# Mutating a nanobody against ribosomal protein uL22

A glycine, the residue with no side chain to shield its backbone, sits in a short loop between helices of uL22, a protein of the bacterial large ribosomal subunit. This protein was the target, and the binder was a 124-residue nanobody.

Target sequence: MESTAHLRFLRMSPRKISTVAELIRGKPVEAALNILKFTKRAAAKPVEKLIKSAVANATDKSKGQVDVDTLYVKTISVDQGPTQRRFMPRAMGRATPIKKKTAHVHVVLAEAKK

Starting nanobody: QVQLVESGGGLVQAGGSLRLSCAASRRTSSIKTMAWFRQAPGKEREFVAKIIFILDRTTYGDSVKGRFTISRDKGKNTVYLQMDSLKPEDTAVYYCAAGLRSSYRNSESEFDYWGQGTQVTVSS

Co-folded model of the target and the binder:
């Protein structure tokens, strides 16, 4: 069985999130959650919440028959979301561009089979 | 070995409230779940509530949803069962259980350690 969760429009650059995603890709869910709990990166908390959401979805889909111990992070992908482009007016006719990057994060959990 | 000690049982009127406590004799990271079961005379032991520590996820038996709340002390292997809107059919011995796996299954076989039980009696 597989379970998915999505985090859309996260106001954080995809690169920062990808650094955290690499730490947990392919790992058992319990190990991944422990890694995220102790990772001092801004992206750790949103990703942790995303993993927990995917576990909840797995539980709902299986009507409570899935063990957390059998789940692993099969896929975690980080896609670029919309970038807001703004200009801050400056004196003497200049404008400073402001870019606000967003990201979409998608996770797939699967059961580890014998 | 882990020993579980329940406390807080007693007699209460229907509609009343009671709070049970369960403490593990040893603080260890190997305990991953704690739960409450109950057994009324002449009946099979019934799942009441469970908390999975890594997720902070609680689950409840259908007969107690909305009335009972399981909680824990963070960093300790101590759990509580707040029982509200008690009914005479809640009368039972309540057992604390602890498990070494993060299982969503609620059967007795998923738990490795058991307490001695504490009596809860709800009078009409």
């Amino acid at each position: 069985m597989e379970s998915t969760a999505h985090l859309r429009f996260l106001r954080m650059s995809p690169r920062k999130i990808s650094t955290v995603a690499e730490l947990i890709r392919g790992k058992p869910v319990e190990a991944a959650l422990n890694i995220l709990k102790f990772t001092k990166r801004a992206a750790a908390k949103p990703v942790e919440k995303l993993i927990k959401s995917a576990v909840a979805n797995a539980t709902d889909k299986s009507k409570g028959q899935v063990d957390v111990d059998t789940l692993y992070v099969k896929t975690i992908s980080v896609d670029q979301g919309p970038t807001q482009r703004r200009f801050m007016p400056r004196a003497m006719g200049r404008a400073t561009p402001i870019k606000k990057k967003t990201a979409h994060v998608h996770v797939v959990l699967a059961e580890a089979k014998k | 070995q882990v020993q579980l000690v329940e406390s807080g049982g007693g007699l209460v009127q229907a509609g009343g409230s009671l709070r049970l406590s369960c403490a593990a004799s040893r603080r260890t990271s190997s305990i991953k779940t704690m739960a409450w079961f109950r057994q009324a005379p002449g009946k099979e032991r019934e799942f009441v509530a469970k908390i999975i520590f890594i997720l902070d996820r609680t689950t409840y038996g259908d007969s107690v949803k909305g009335r009972f709340t399981i909680s824990r002390d963070k960093g300790k292997n101590t759990v509580y069962l707040q029982m509200d809107s008690l009914k005479p059919e809640d009368t039972a011995v309540y057992y604390c259980a602890a498990g070494l796996r993060s299982s969503y299954r609620n059967s007795e076989s998923e738990f490795d350690y058991w307490g001695q039980g504490t009596q809860v009696t709800v009078s009409s």

All structures and binding outcomes here were computational predictions, and none was measured. Numbering runs sequentially along each chain rather than by an antibody scheme. Each mutant was built on and compared with the reference, the best design up to that point. The first reference was the starting nanobody, which the model could not place reliably on the target.

## K32->H

K32->H, in the binder's CDR1, was predicted to be harmful. Histidine is shorter than lysine and mostly uncharged, but neither version had a trustworthy pose, so the loss could not be traced to a contact.

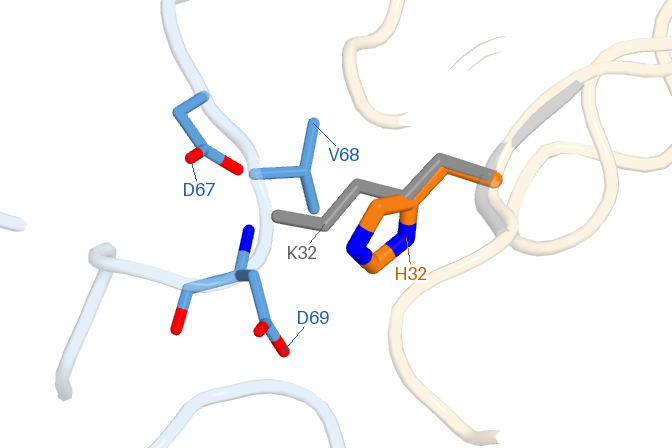
K32->H near target D67, V68 and D69, with the old binder laid onto the new pose and, as in all close-ups, the old side chain gray, the new one orange and target residues blue. Dashes in these pictures mark polar contacts in a single prediction; some don't hold up in repeat predictions, and the text doesn't count them.

## Y104->K

With Y104->K in CDR3, the nanobody was less likely to bind, by the model. An aromatic ring gave way to a long, charged chain. The placement stayed uncertain and offered no explanation.

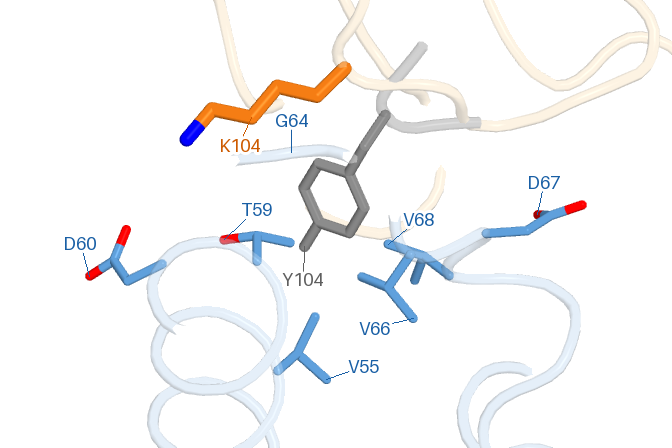
Y104->K with target V55, T59, G64, V66 and D67.

## E110->V

E110->V, further along CDR3, was predicted to be harmless, though no improvement. Replacing this acid with a small hydrophobic side chain left the docking unresolved, and the mutation was not kept.

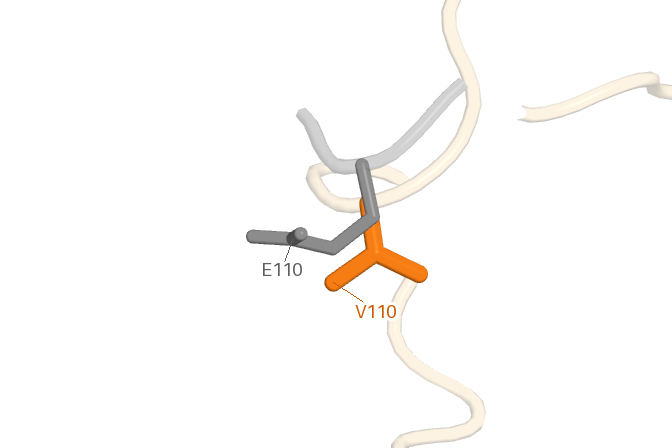
E110->V, with no target residue close enough to be drawn.

## Y104->V

Y104->V performed about as well as the reference in silico and was set aside. The binding mode remained unsettled, but since valine was tolerated where lysine was not, the ring itself seemed dispensable.

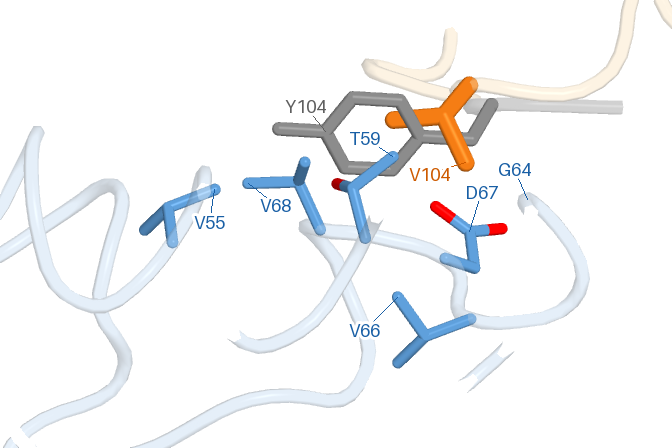
Y104->V with target V55, T59, G64 and V66.

## L55->S

In CDR2, L55->S was expected to hurt. Serine removes most of leucine's nonpolar surface, which might have mattered, although there was no dependable interface against which to check that idea.

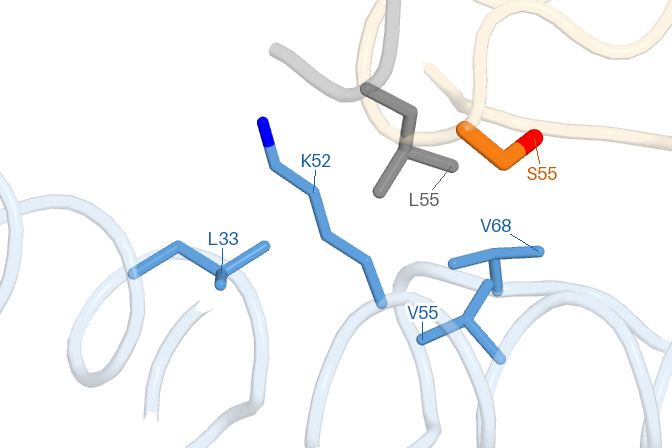
L55->S with target L33, K52, V55 and V68.

## S102->G

The CDR3 mutant S102->G underperformed in silico. Glycine removes the hydroxyl and loosens the backbone. With both complexes poorly defined, neither effect could be singled out.

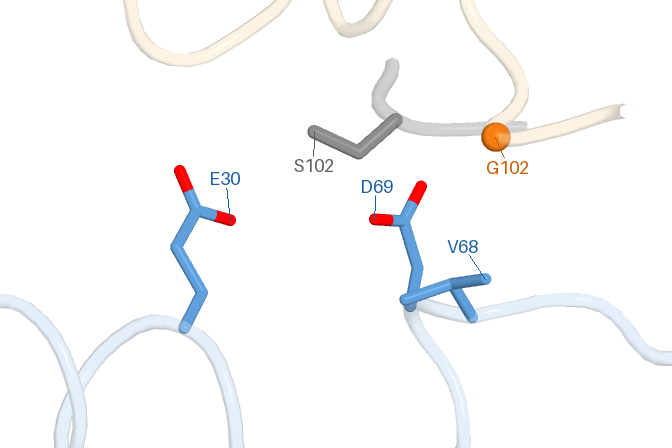
S102->G with target E30, V68 and D69.

## S102->P

S102->P was predicted to destabilize the complex. Proline restricts the backbone and lacks the amide hydrogen needed to donate a hydrogen bond, but no reliable geometry showed whether that was the cause.

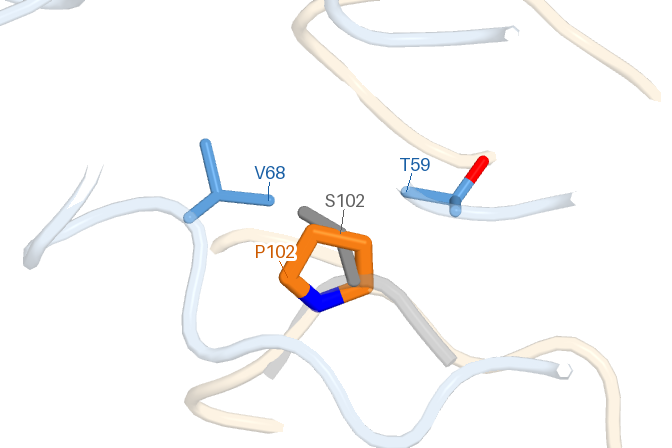
S102->P near target T59 and V68, with the old binder laid onto the new pose.

## S102->D

The model judged S102->D less likely to bind than the reference. Aspartate brought a negative charge to CDR3, and what that charge faced remained uncertain.

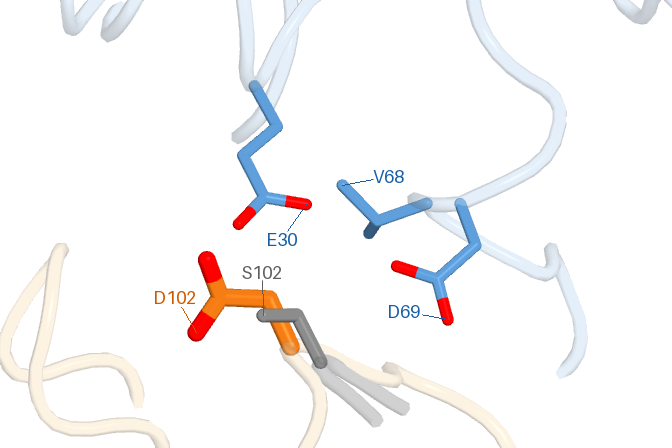
S102->D with target E30, V68 and D69.

## K32->N + L55->V + S102->G

K32->N + L55->V + S102->G, one mutation in each CDR, was expected to hurt. All three shortened a side chain, and no convincing pose emerged. S102->G had already fared badly alone, so this said little about its companions.

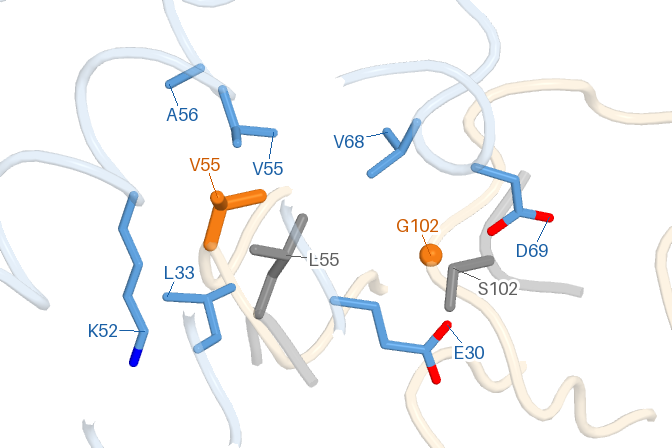
S102->G and L55->V with target E30, L33, V55, V68 and D69.

## I54->S + S102->Y + S103->Y

The combination I54->S + S102->Y + S103->Y underperformed in silico. It took a hydrophobic side chain from CDR2 and added two bulky rings to CDR3. The docking was still ambiguous, and the blame could not be divided.

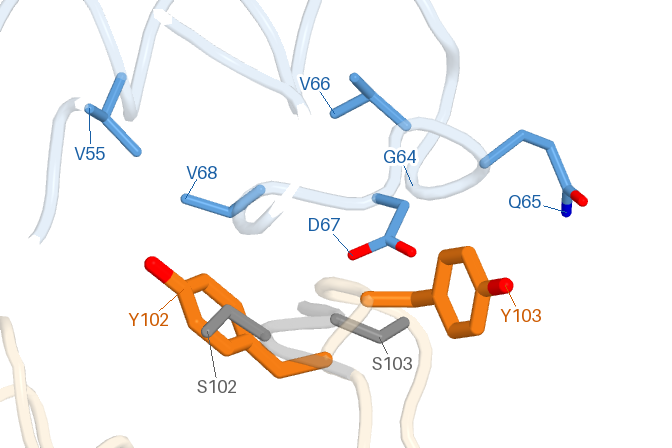
S102->Y and S103->Y near target V55 and G64 through V68, with the old binder laid onto the new pose.

## I54->K

I54->K was predicted to be harmful. This CDR2 position may prefer a hydrophobic side chain to a charged one, though no credible contacts were available to support that reading.

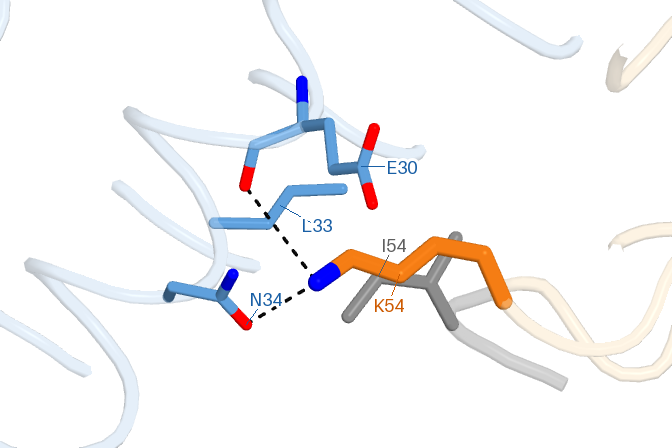
I54->K with target E30, L33 and N34.

## S102->E

S102->E was predicted to destabilize the complex. Like aspartate, the longer acid did worse than serine and left the nanobody without a well-defined position. The starting sequence remained the reference.

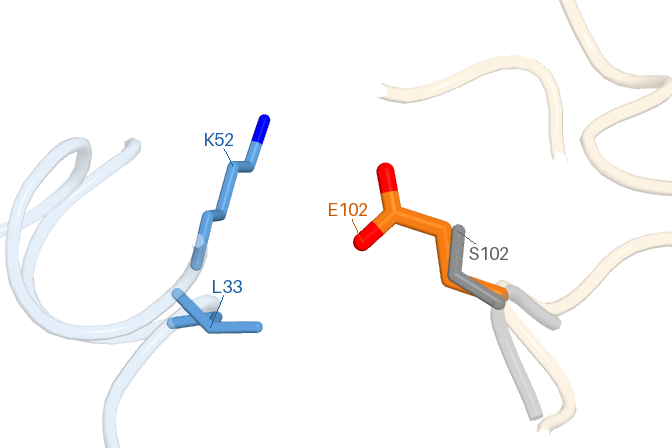
S102->E near target L33 and K52, with the old binder laid onto the new pose.

## S103->T + Y104->A + E110->V

S103->T + Y104->A + E110->V outperformed the starting nanobody in silico and became the reference. The model now placed the binder with confidence. Its A104 packed against G64 and V66 in the target's loop and formed a main-chain hydrogen bond with V66. Binder T103 grazed target V66, D67 and V68, while V110 made no lasting contact.

A plausible reading is that a small residue at 104 let the two backbones approach closely enough to pair. However, neither the alanine nor the threonine was tested alone, and E110->V had been neutral by itself, so the gain belonged to the set.

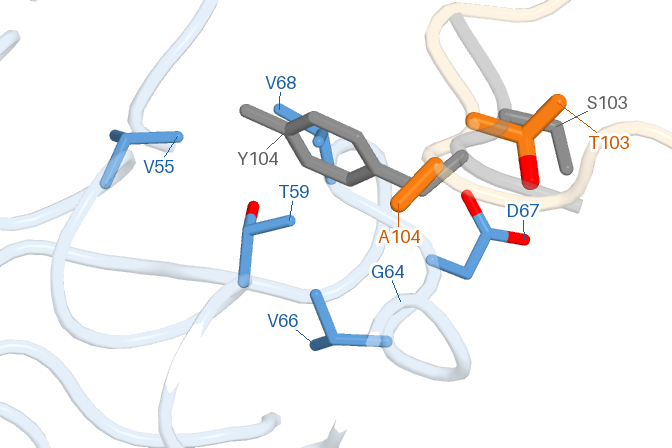
Y104->A and S103->T with target T59, G64, V66, D67 and V68.

## R57->M

R57->M, in CDR2, was predicted to be helpful and was carried forward. The arginine had packed against target A56 and T59, whereas methionine only brushed T59. Elsewhere, binder T103 gained a hydrogen bond to target D67.

Less contact at the mutated position does not itself explain an improvement. Perhaps removing a bulky, charged group from beside the target's helix allowed CDR3 to settle more favorably.

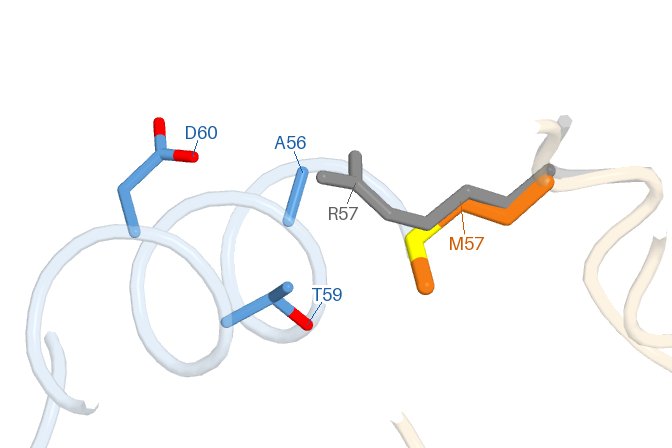
R57->M with target A56, T59 and D60.

## K32->H + D56->S + R101->K

K32->H + D56->S + R101->K was far less likely to bind, by the model, and was dropped. The defined pose was lost. In the reference, binder K32 had formed a salt bridge with target E30 and binder R101 another with target D67, while binder D56 had only lightly touched target K52.

Histidine would be a poor substitute in the E30 bridge, consistent with the earlier result for K32->H alone. Lysine at 101 keeps the charge but has less reach and fewer hydrogen-bond donors than arginine. Disturbed charge pairing was a reasonable suspect, although no single mutation could be held responsible.

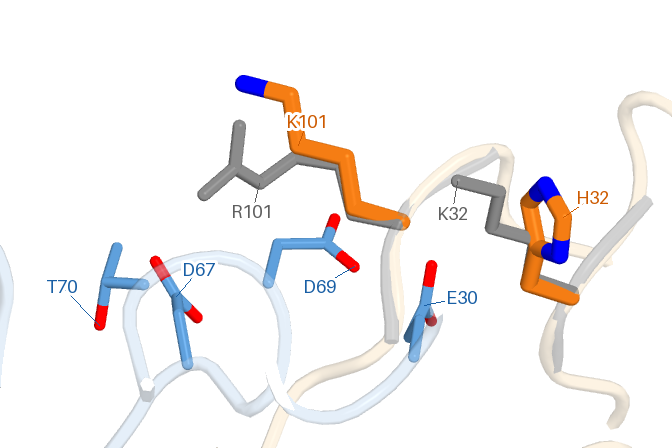
K32->H and R101->K near target E30, D67 and D69, with the mutant laid onto the earlier design's pose.

## I54->T + D56->A + R105->M

I54->T + D56->A + R105->M was expected to hurt badly, and the reference stood. The model could no longer dock this mutant reliably. Binder I54 had packed on target E30 and L33. Binder R105 had made a main-chain hydrogen bond with target G64, lain against Q65 and formed a salt bridge with D67.

Methionine cannot make that bridge, and threonine offers less nonpolar surface than isoleucine, so two parts of the interface may have weakened together. Binder D56 had made only a glancing contact with target K52, but its share of the loss could not be separated out.

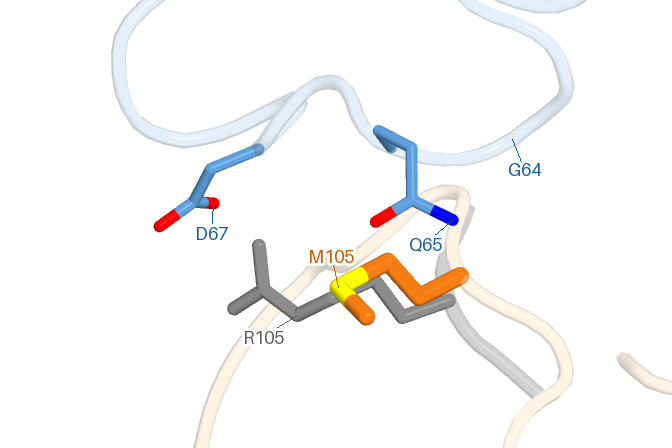
R105->M with target G64, Q65 and D67.

## S102->I

S102->I was predicted to stabilize the complex greatly, and this mutant became the reference. The serine had hydrogen-bonded to target E30, packed on V68 and paired its backbone with V68 and D69. Isoleucine gave up the bond to E30 but kept the backbone hydrogen bonds and packed against E30, V68 and D69 together. Meanwhile, binder D56 gained a salt bridge with target K52, T103 gained a hydrogen bond to the backbone of target V66, and L55 lost its packing on target V68.

The branched hydrophobic side chain probably filled this spot better and shielded the paired backbones from water. That would fit the earlier substitutions: glycine offers no packing, proline can disrupt backbone pairing, and aspartate or glutamate would sit between the target's acidic E30 and D69. Tyrosine may have been too large, though it was never tested alone. All of those were made in the poorly docked starting sequence, so the comparison is loose.

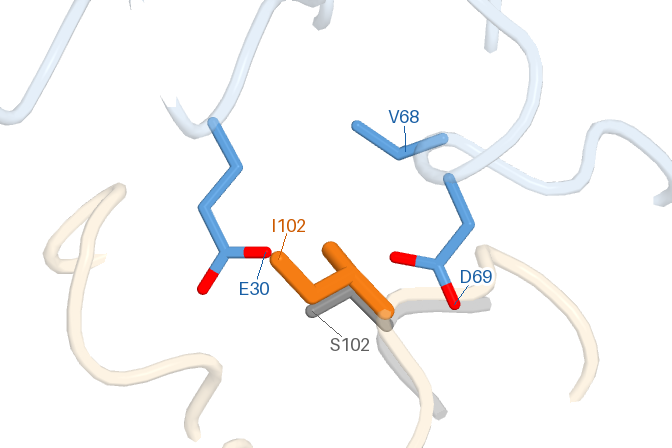
S102->I with target E30, V68 and D69.

## T33->S + S107->G + S109->E

T33->S + S107->G + S109->E, spanning CDR1 and CDR3, was predicted to be helpful and was retained. None of these positions touched the target consistently, before or after, so the contacts did not explain the gain. An indirect effect on loop shape was possible.

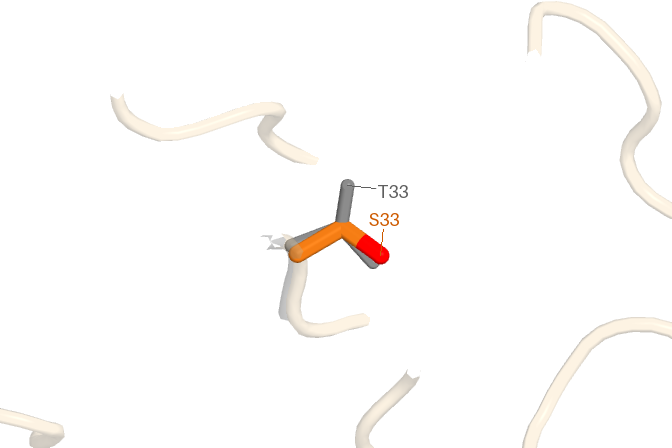
T33->S, with no target residue close enough to be drawn.

## A104->L

A104->L underperformed by a wide margin in silico and was rejected. Alanine had packed on target T59, G64 and V66 and paired its backbone with V66. Leucine kept only the T59 contact. Its neighbors suffered too: binder T103 lost its hydrogen bond to the V66 backbone and its packing on D67, and R105 lost its main-chain bond to G64. New packing of binder K32 on target E30 evidently did not compensate.

The larger side chain seems to have wedged CDR3 away from the target's loop. Tight space here would also fit the earlier results, in which tyrosine, lysine and valine all failed to give a settled pose.

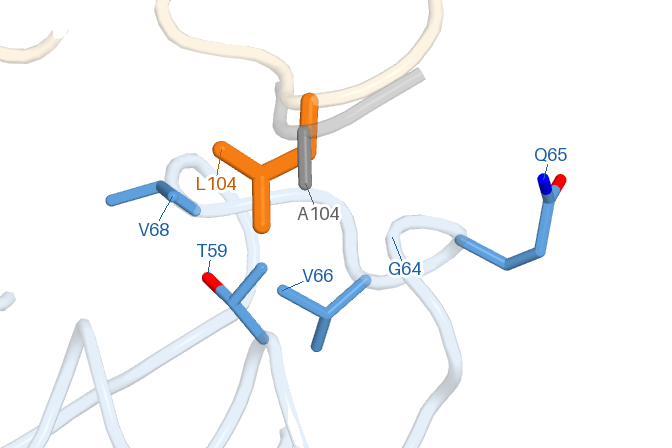
A104->L with target T59, G64, Q65, V66 and V68.

## The resulting design

The best design carried T33->S + R57->M + S102->I + S103->T + Y104->A + S107->G + S109->E + E110->V. By the model, it was far more likely to bind than the starting nanobody, and its interface was predicted with confidence.

Final nanobody: QVQLVESGGGLVQAGGSLRLSCAASRRTSSIKSMAWFRQAPGKEREFVAKIIFILDMTTYGDSVKGRFTISRDKGKNTVYLQMDSLKPEDTAVYYCAAGLRITARNGEEVFDYWGQGTQVTVSS

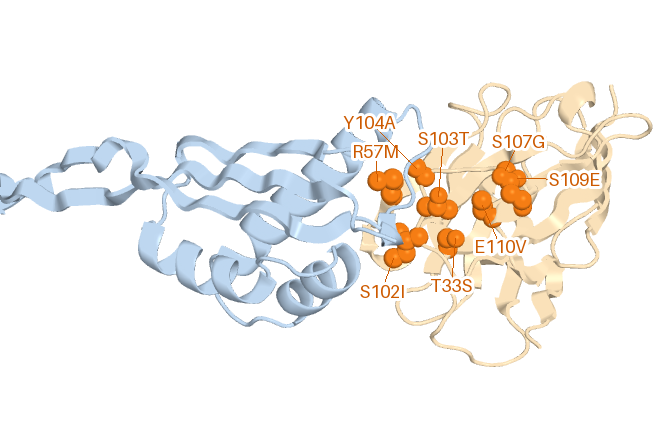
The whole final complex, with the target pale blue, the binder pale orange and side chains that differ from the start shown as orange spheres.

## What this target wants from a binder

The predictions favored a CDR3 that ran along target G64 through D69 and paired with its backbone at binder positions 102, 104 and 105. At 102 they favored a branched hydrophobic side chain, isoleucine, against target E30, V68 and D69. At 104 they favored a residue as small as alanine, tucked against T59, G64 and V66. Between them, binder T103 hydrogen-bonded to D67 and to the backbone of V66.

Around that core, the favored design met the target's acids with positive charges, binder K32 pairing with E30 and R105 with D67. CDR2 supplied hydrophobic packing on the helices, with I54 on target L33 and N34 and L55 on target V55. At nearby binder position 57, methionine was preferred to arginine.

The predictions argued against bulk or charge at 104, against glycine, proline or acids at 102, and against lysine at 54, serine at 55 or histidine at 32. They also suggested keeping R101 and R105, although those were changed only in combinations. Above all, they favored side chains that add packing while leaving the two backbones close enough to pair.